Q: The target is a ribbon-helix-helix domain-containing protein from an unclassified Azospirillum.

Target sequence: MKTNKIAIVFTLCETPMTVELEEEFWDGLQDVAACQNTDLATLVERLNCRRGAESLTSALRMFAISYYRSAAKAQESGAVLLRAN

Starting minibinder sequence: MSTEELYREAIRNLEEQIANSEGFSPGTLKLLRVVRDRLKAGRERGDTIEQALRNIERNYEAAVEHVEEILRRQ

A: All structures and binding outcomes discussed here are computed, not measured.

Q: The first design changes binder Leu53, which rests against target Ile65 and Arg69, to Glu. Is it predicted to bind more strongly?

A: No, it is predicted to bind far more weakly, so the starting sequence remains the baseline. No reliable binding arrangement emerges. A charged carboxylate is probably a poor partner for the hydrophobic side chain of target Ile65.

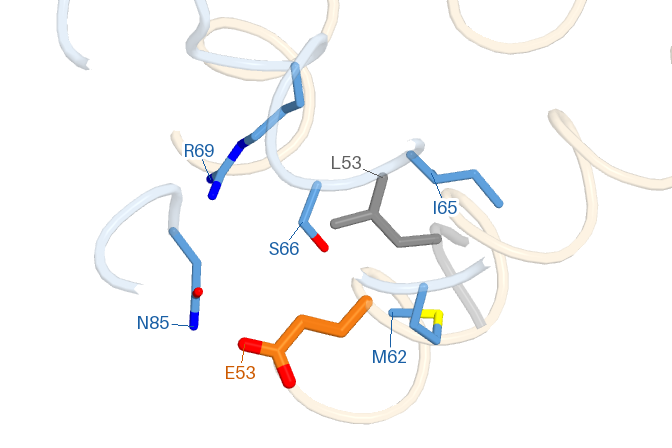
Leu53 to Glu is overlaid on the earlier pose near target Ile65 and Arg69, with the old side chain gray, the new one orange and target residues blue. The close-ups each come from a single predicted structure, whose polar contacts are dashed; the description keeps to bonds found in a majority of the models.

Q: Binder Glu68 only grazes target Lys2. Would ordering Glu68 to Phe be expected to give me a better binder?

A: No, the prediction is a much worse one, with no dependable placement on the target. So slight an original contact does not explain the loss.

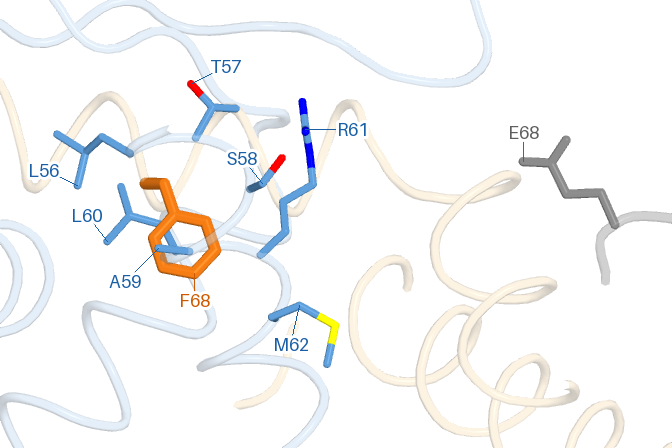
Glu68 to Phe is overlaid on the earlier pose, with target Ser58, Arg61 and Met62 drawn.

Q: Binder Ile49 just brushes target Arg69. Does Ile49 to Leu, together with Glu68 to Arg near target Lys2, leave predicted binding intact?

A: No, modelled binding is badly impaired, and the pose is uncertain. Neither substitution can be singled out, and the faint original contacts offer no explanation.

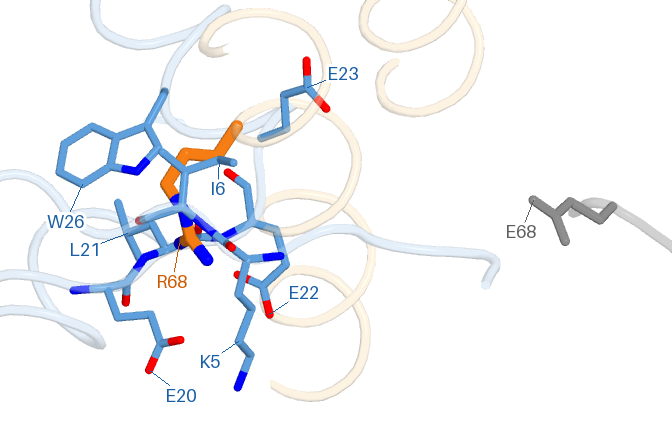
Glu68 to Arg is overlaid on the earlier pose, with target Lys5, Glu20 and Glu22 drawn.

Q: Binder Tyr60 lies against target Glu22, Glu24 and Phe25, and hydrogen bonds to Glu24. What happens to predicted binding with Tyr60 to Phe?

A: It is predicted to get far weaker, with no trustworthy complex. Phenylalanine keeps the ring but lacks the hydroxyl, which suggests that the hydrogen bond matters.

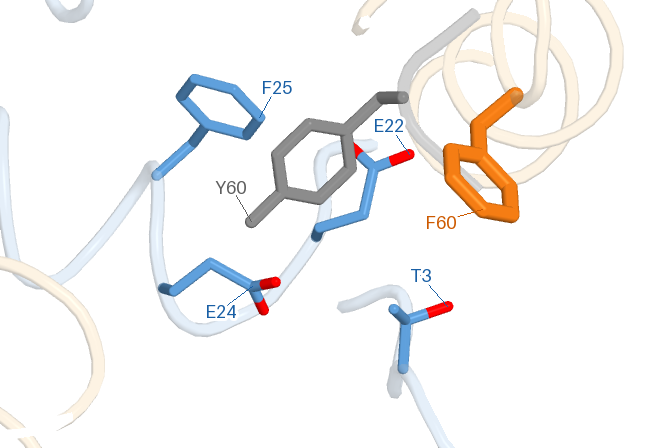
Tyr60 to Phe is overlaid on the earlier pose near target Glu22, Glu24 and Phe25.

Q: Binder Arg54 makes only glancing contact with target Glu54 and Met62. Is Arg54 to Lys predicted to strengthen binding?

A: No, predicted binding is much weaker, and the binder's position is unresolved. The charge is preserved, so arginine's reach or broad guanidinium group may matter, though such light contacts hardly account for the drop.

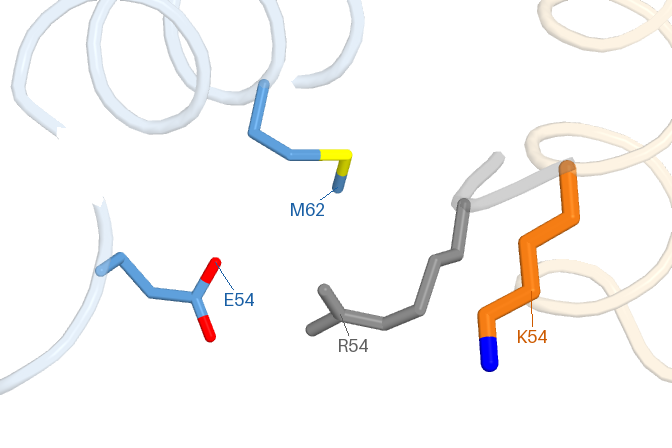
Arg54 to Lys is overlaid on the earlier pose near target Glu54 and Met62.

Q: Val35, in the binder's second helix, touches target Ile65, while Val64, in the third, touches target Thr3. Should I expect a better binder from Val35 to Ile plus Val64 to Asp?

A: Yes, a better binder is predicted, and both substitutions enter the baseline. Ile35 still meets target Ile65, and Asp64 forms salt bridges with target Lys5 and Arg61, despite the like charge of nearby Glu22. Binder Leu31 also gains contact with target Tyr68, and binder Tyr60 with target Arg61. The salt bridges are a plausible cause, but so is fuller packing by isoleucine, and the two cannot be separated.

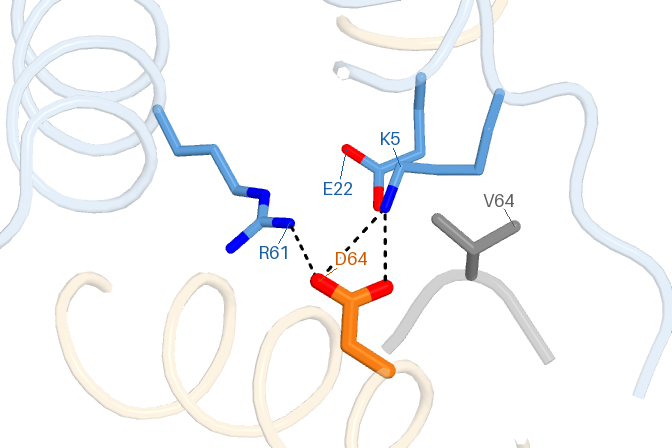
Val64 to Asp is shown near target Lys5, Glu22 and Arg61, with the old binder overlaid on the new pose.

Q: Ala63, in the binder's third helix, has no consistent contact with the target. Does Ala63 to Gly leave modelled binding intact?

A: Yes, it is essentially untouched in the prediction, and the baseline keeps alanine. Glycine makes no lasting contact either, so the methyl group probably adds little to the interface.

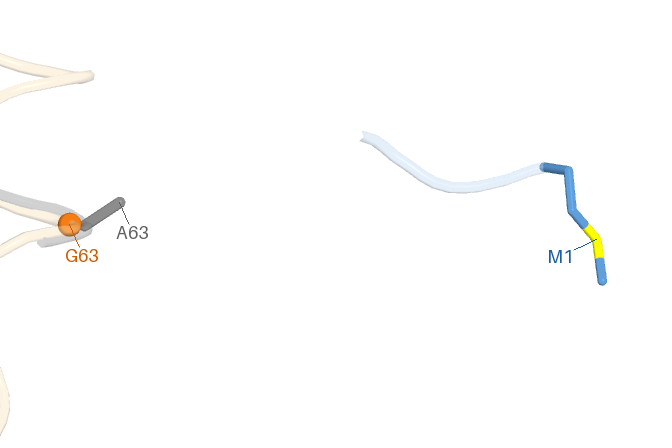
Ala63 to Gly is shown with target Met1.

Q: What happens to predicted binding if binder Ile49, at the fringe of target Arg69, becomes Glu?

A: It is computed to fall sharply, leaving no reliable pose. The marginal contact does not explain this, although a charge here might disturb the binder's own hydrophobic packing.

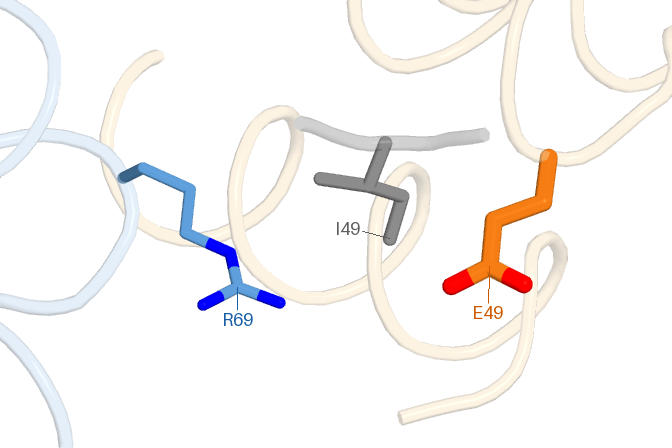
Ile49 to Glu is overlaid on the earlier pose near target Arg69.

Q: Binder Leu53 still sits against target Ile65 and Arg69. Is the Leu53 to Gln design predicted to bind more strongly?

A: No, it is predicted to bind far more weakly and cannot be placed with confidence. Since neutral glutamine fares poorly too, the trouble with glutamate was probably polarity and not charge alone.

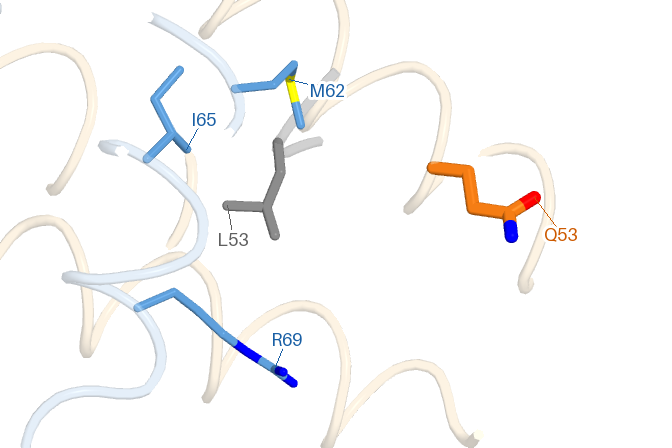
Leu53 to Gln is overlaid on the earlier pose near target Met62, Ile65 and Arg69.

Q: Binder Glu9 has no regular target contact, while Tyr60 touches target Glu22, Phe25 and Arg61 and hydrogen bonds to Glu24. Would ordering Glu9 to Phe with Tyr60 to Leu give me a better predicted binder?

A: No, a far worse one is expected, with no settled pose. Losing the tyrosine's hydrogen bond would fit the result for Tyr60 to Phe, but the substitution at Glu9, in the first helix, could also contribute.

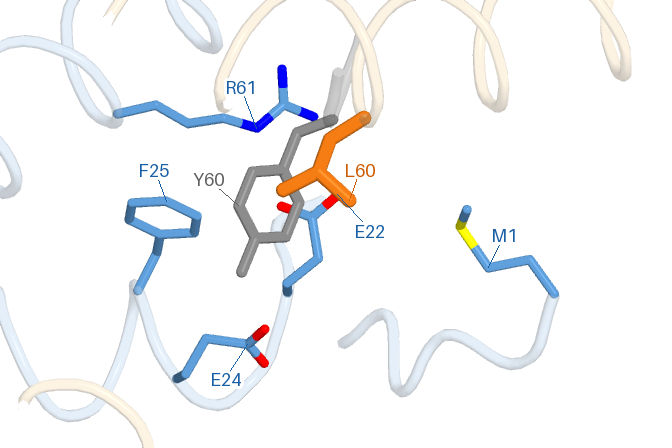
Tyr60 to Leu is overlaid on the earlier pose near target Glu22, Glu24, Phe25 and Arg61.

Q: Binder Leu6 skims target Arg69, and in this baseline binder Arg54 forms a salt bridge with target Glu54 and leans on Met62. Does Leu6 to Phe with Arg54 to Trp leave predicted binding intact?

A: No, computed binding is severely impaired, and no dependable complex results. Tryptophan cannot make that salt bridge, and either bulky ring might crowd its neighbours, so the cause remains open.

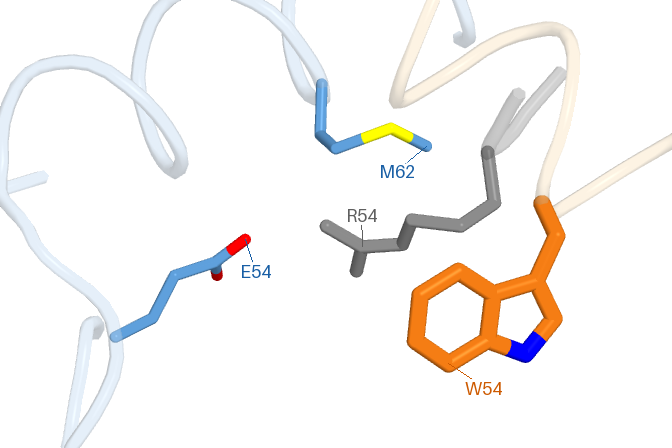
Arg54 to Trp is overlaid on the earlier pose near target Glu54 and Met62.

Q: Leu31, in the binder's second helix, nestles against target Phe25 and Tyr68. What happens to modelled binding with Leu31 to Val?

A: It is predicted to get weaker. Valine touches target Glu24 and Phe25 but misses Tyr68, which binder Ile35 now meets. Binder Asn13 and Gln17 lose their hydrogen bonds to the target backbone at Arg69 and Tyr68, and binder Thr28 loses its packing against target Gly28. Leucine's shape seems better suited to spanning the two aromatic rings.

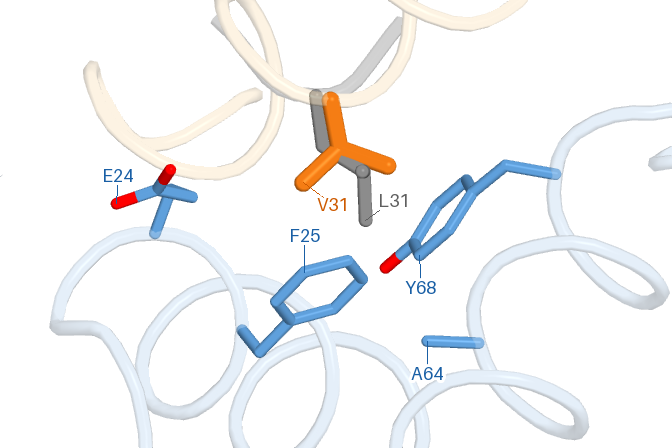
Leu31 to Val is shown with target Glu24, Phe25, Ala64 and Tyr68.

Q: Binder Ile35 touches target Ile65. Binder Glu57 hydrogen bonds to target Ser58, contacts Met62 and forms a salt bridge with Arg61. Is Ile35 to Leu with Glu57 to Arg predicted to strengthen binding?

A: No, predicted binding is far weaker. Leu35 still meets target Ile65. Arg57 lies along target Ser58, Arg61 and Met62, bonds to the Ser58 backbone and pairs with Glu54, while binder Asn13 loses its bond to the target backbone. Putting a positive charge beside target Arg61 in place of a salt bridge is a likely cost, though neither substitution is tested alone.

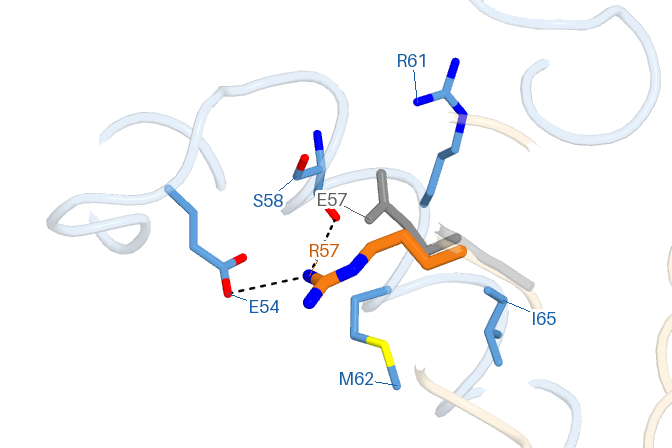
Glu57 to Arg is shown with target Glu54, Ser58, Arg61 and Met62.

Q: Would changing binder Leu53 to Ile, against target Ile65 and Arg69, be expected to give me a better binder?

A: No, an equivalent one is predicted, so the baseline keeps leucine. Isoleucine holds both contacts and adds target Met62. Binder Glu50 gains a salt bridge with target Arg69, while binder Tyr60 loses its packing against target Glu24. Set beside glutamate and glutamine, this suggests the position needs a hydrophobic side chain but allows some variation in shape.

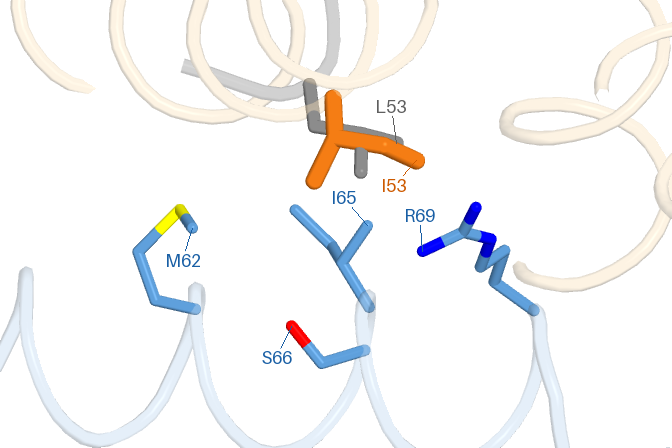
Leu53 to Ile is shown with target Met62, Ile65 and Arg69.

Q: Binder Leu31 contacts target Phe25 and Tyr68. Does Leu31 to Met leave predicted binding intact?

A: No, it impairs modelled binding. Methionine reaches both rings and target Ala64 too, although binder Tyr60 no longer rests against target Glu24. With valine also unfavorable, leucine's particular branched shape probably matters more than reach alone.

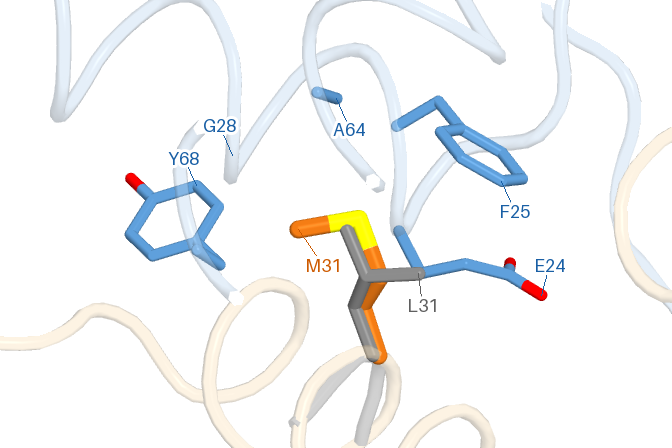
Leu31 to Met is shown with target Phe25, Ala64 and Tyr68.

Q: Leu32, in the binder's second helix, leans on target Tyr68. What happens to predicted binding with Leu32 to Pro?

A: It is computed to get much weaker. Proline still touches target Tyr68, as binder Leu14 and Ile35 now do. However, binder Ser25 loses its contact with target Asp27 and its backbone bond to Asp31, and binder Asn13 loses its bond to the target backbone. Proline lacks the amide hydrogen that helices rely on, so it may distort this helix and the preceding loop.

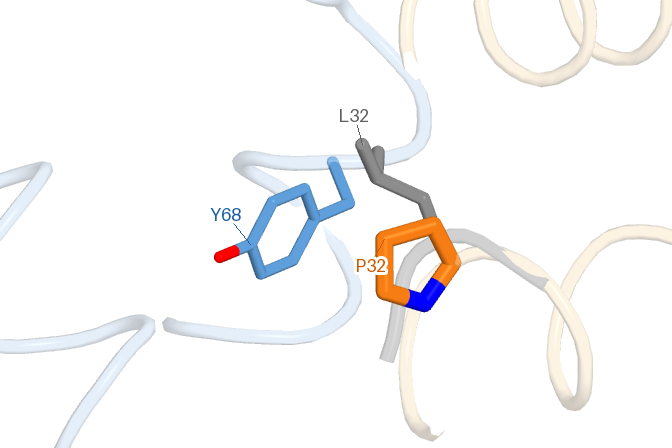
Leu32 to Pro is shown with target Tyr68.

Q: Ser25, in that binder loop, touches target Asp27 and hydrogen bonds to Asp31 through both backbone and side chain. Is the Ser25 to Arg design predicted to bind more strongly?

A: Yes, it is predicted to bind more strongly and becomes the baseline. Arginine keeps the backbone bond, forms a salt bridge with target Asp31 and stretches along Asp27, Gln30 and Asp31. Binder Phe24 also gains contact with target Asp31 and Tyr68. A long, positive side chain likely complements this acidic patch.

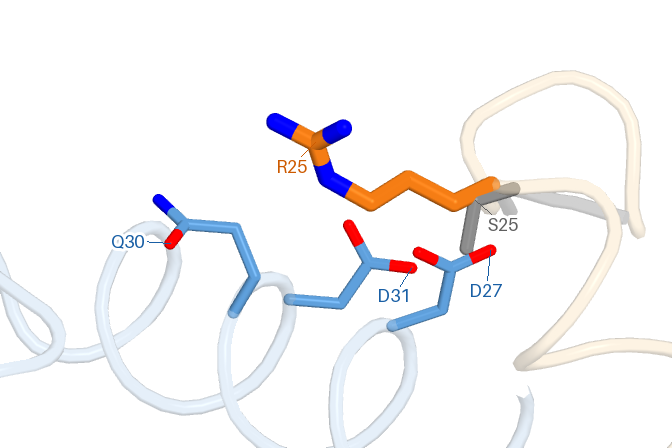
Ser25 to Arg is shown with target Asp27, Gln30 and Asp31.

Q: Which design is best overall?

A: The one carrying Ser25 to Arg, Val35 to Ile and Val64 to Asp. It is predicted to bind far better than the starting design, with a confidently modelled interface.

Final sequence: MSTEELYREAIRNLEEQIANSEGFRPGTLKLLRVIRDRLKAGRERGDTIEQALRNIERNYEAADEHVEEILRRQ

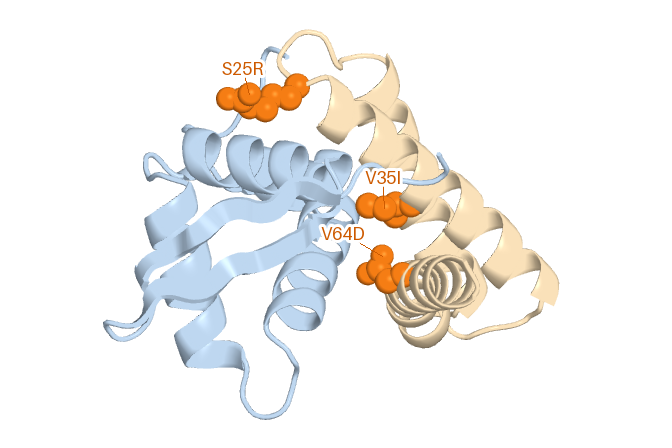
The whole final complex shows the target in pale blue and the binder in pale orange, with side chains that differ from the start as orange spheres.

Q: What does this target want from a binder?

A: The predictions favor a hydrophobic center over target Phe25, Ile65 and Tyr68, supplied by binder Leu31, Leu32, Ile35, Ile56 and either leucine or isoleucine at 53. Around it, they favor matched charges: binder Arg25 with target Asp31, binder Lys30 with target Glu24, binder Arg54 with target Glu54, and binder Glu57 and Asp64 with target Arg61, with Asp64 also reaching target Lys5. Binder Tyr60 offers both a ring and a hydrogen bond to target Glu24. Ile35 and Asp64 are supported only as a pair, and Lys30 and Ile56 only by their contacts.

On the binder, the predictions argue against polar residues at 53, valine or methionine at 31, proline at 32, losing the hydroxyl at 60 and probably a positive charge at 57. They also disfavor lysine at 54, glutamate at 49 and phenylalanine at 68, so even a position with little apparent contact may not be free to change.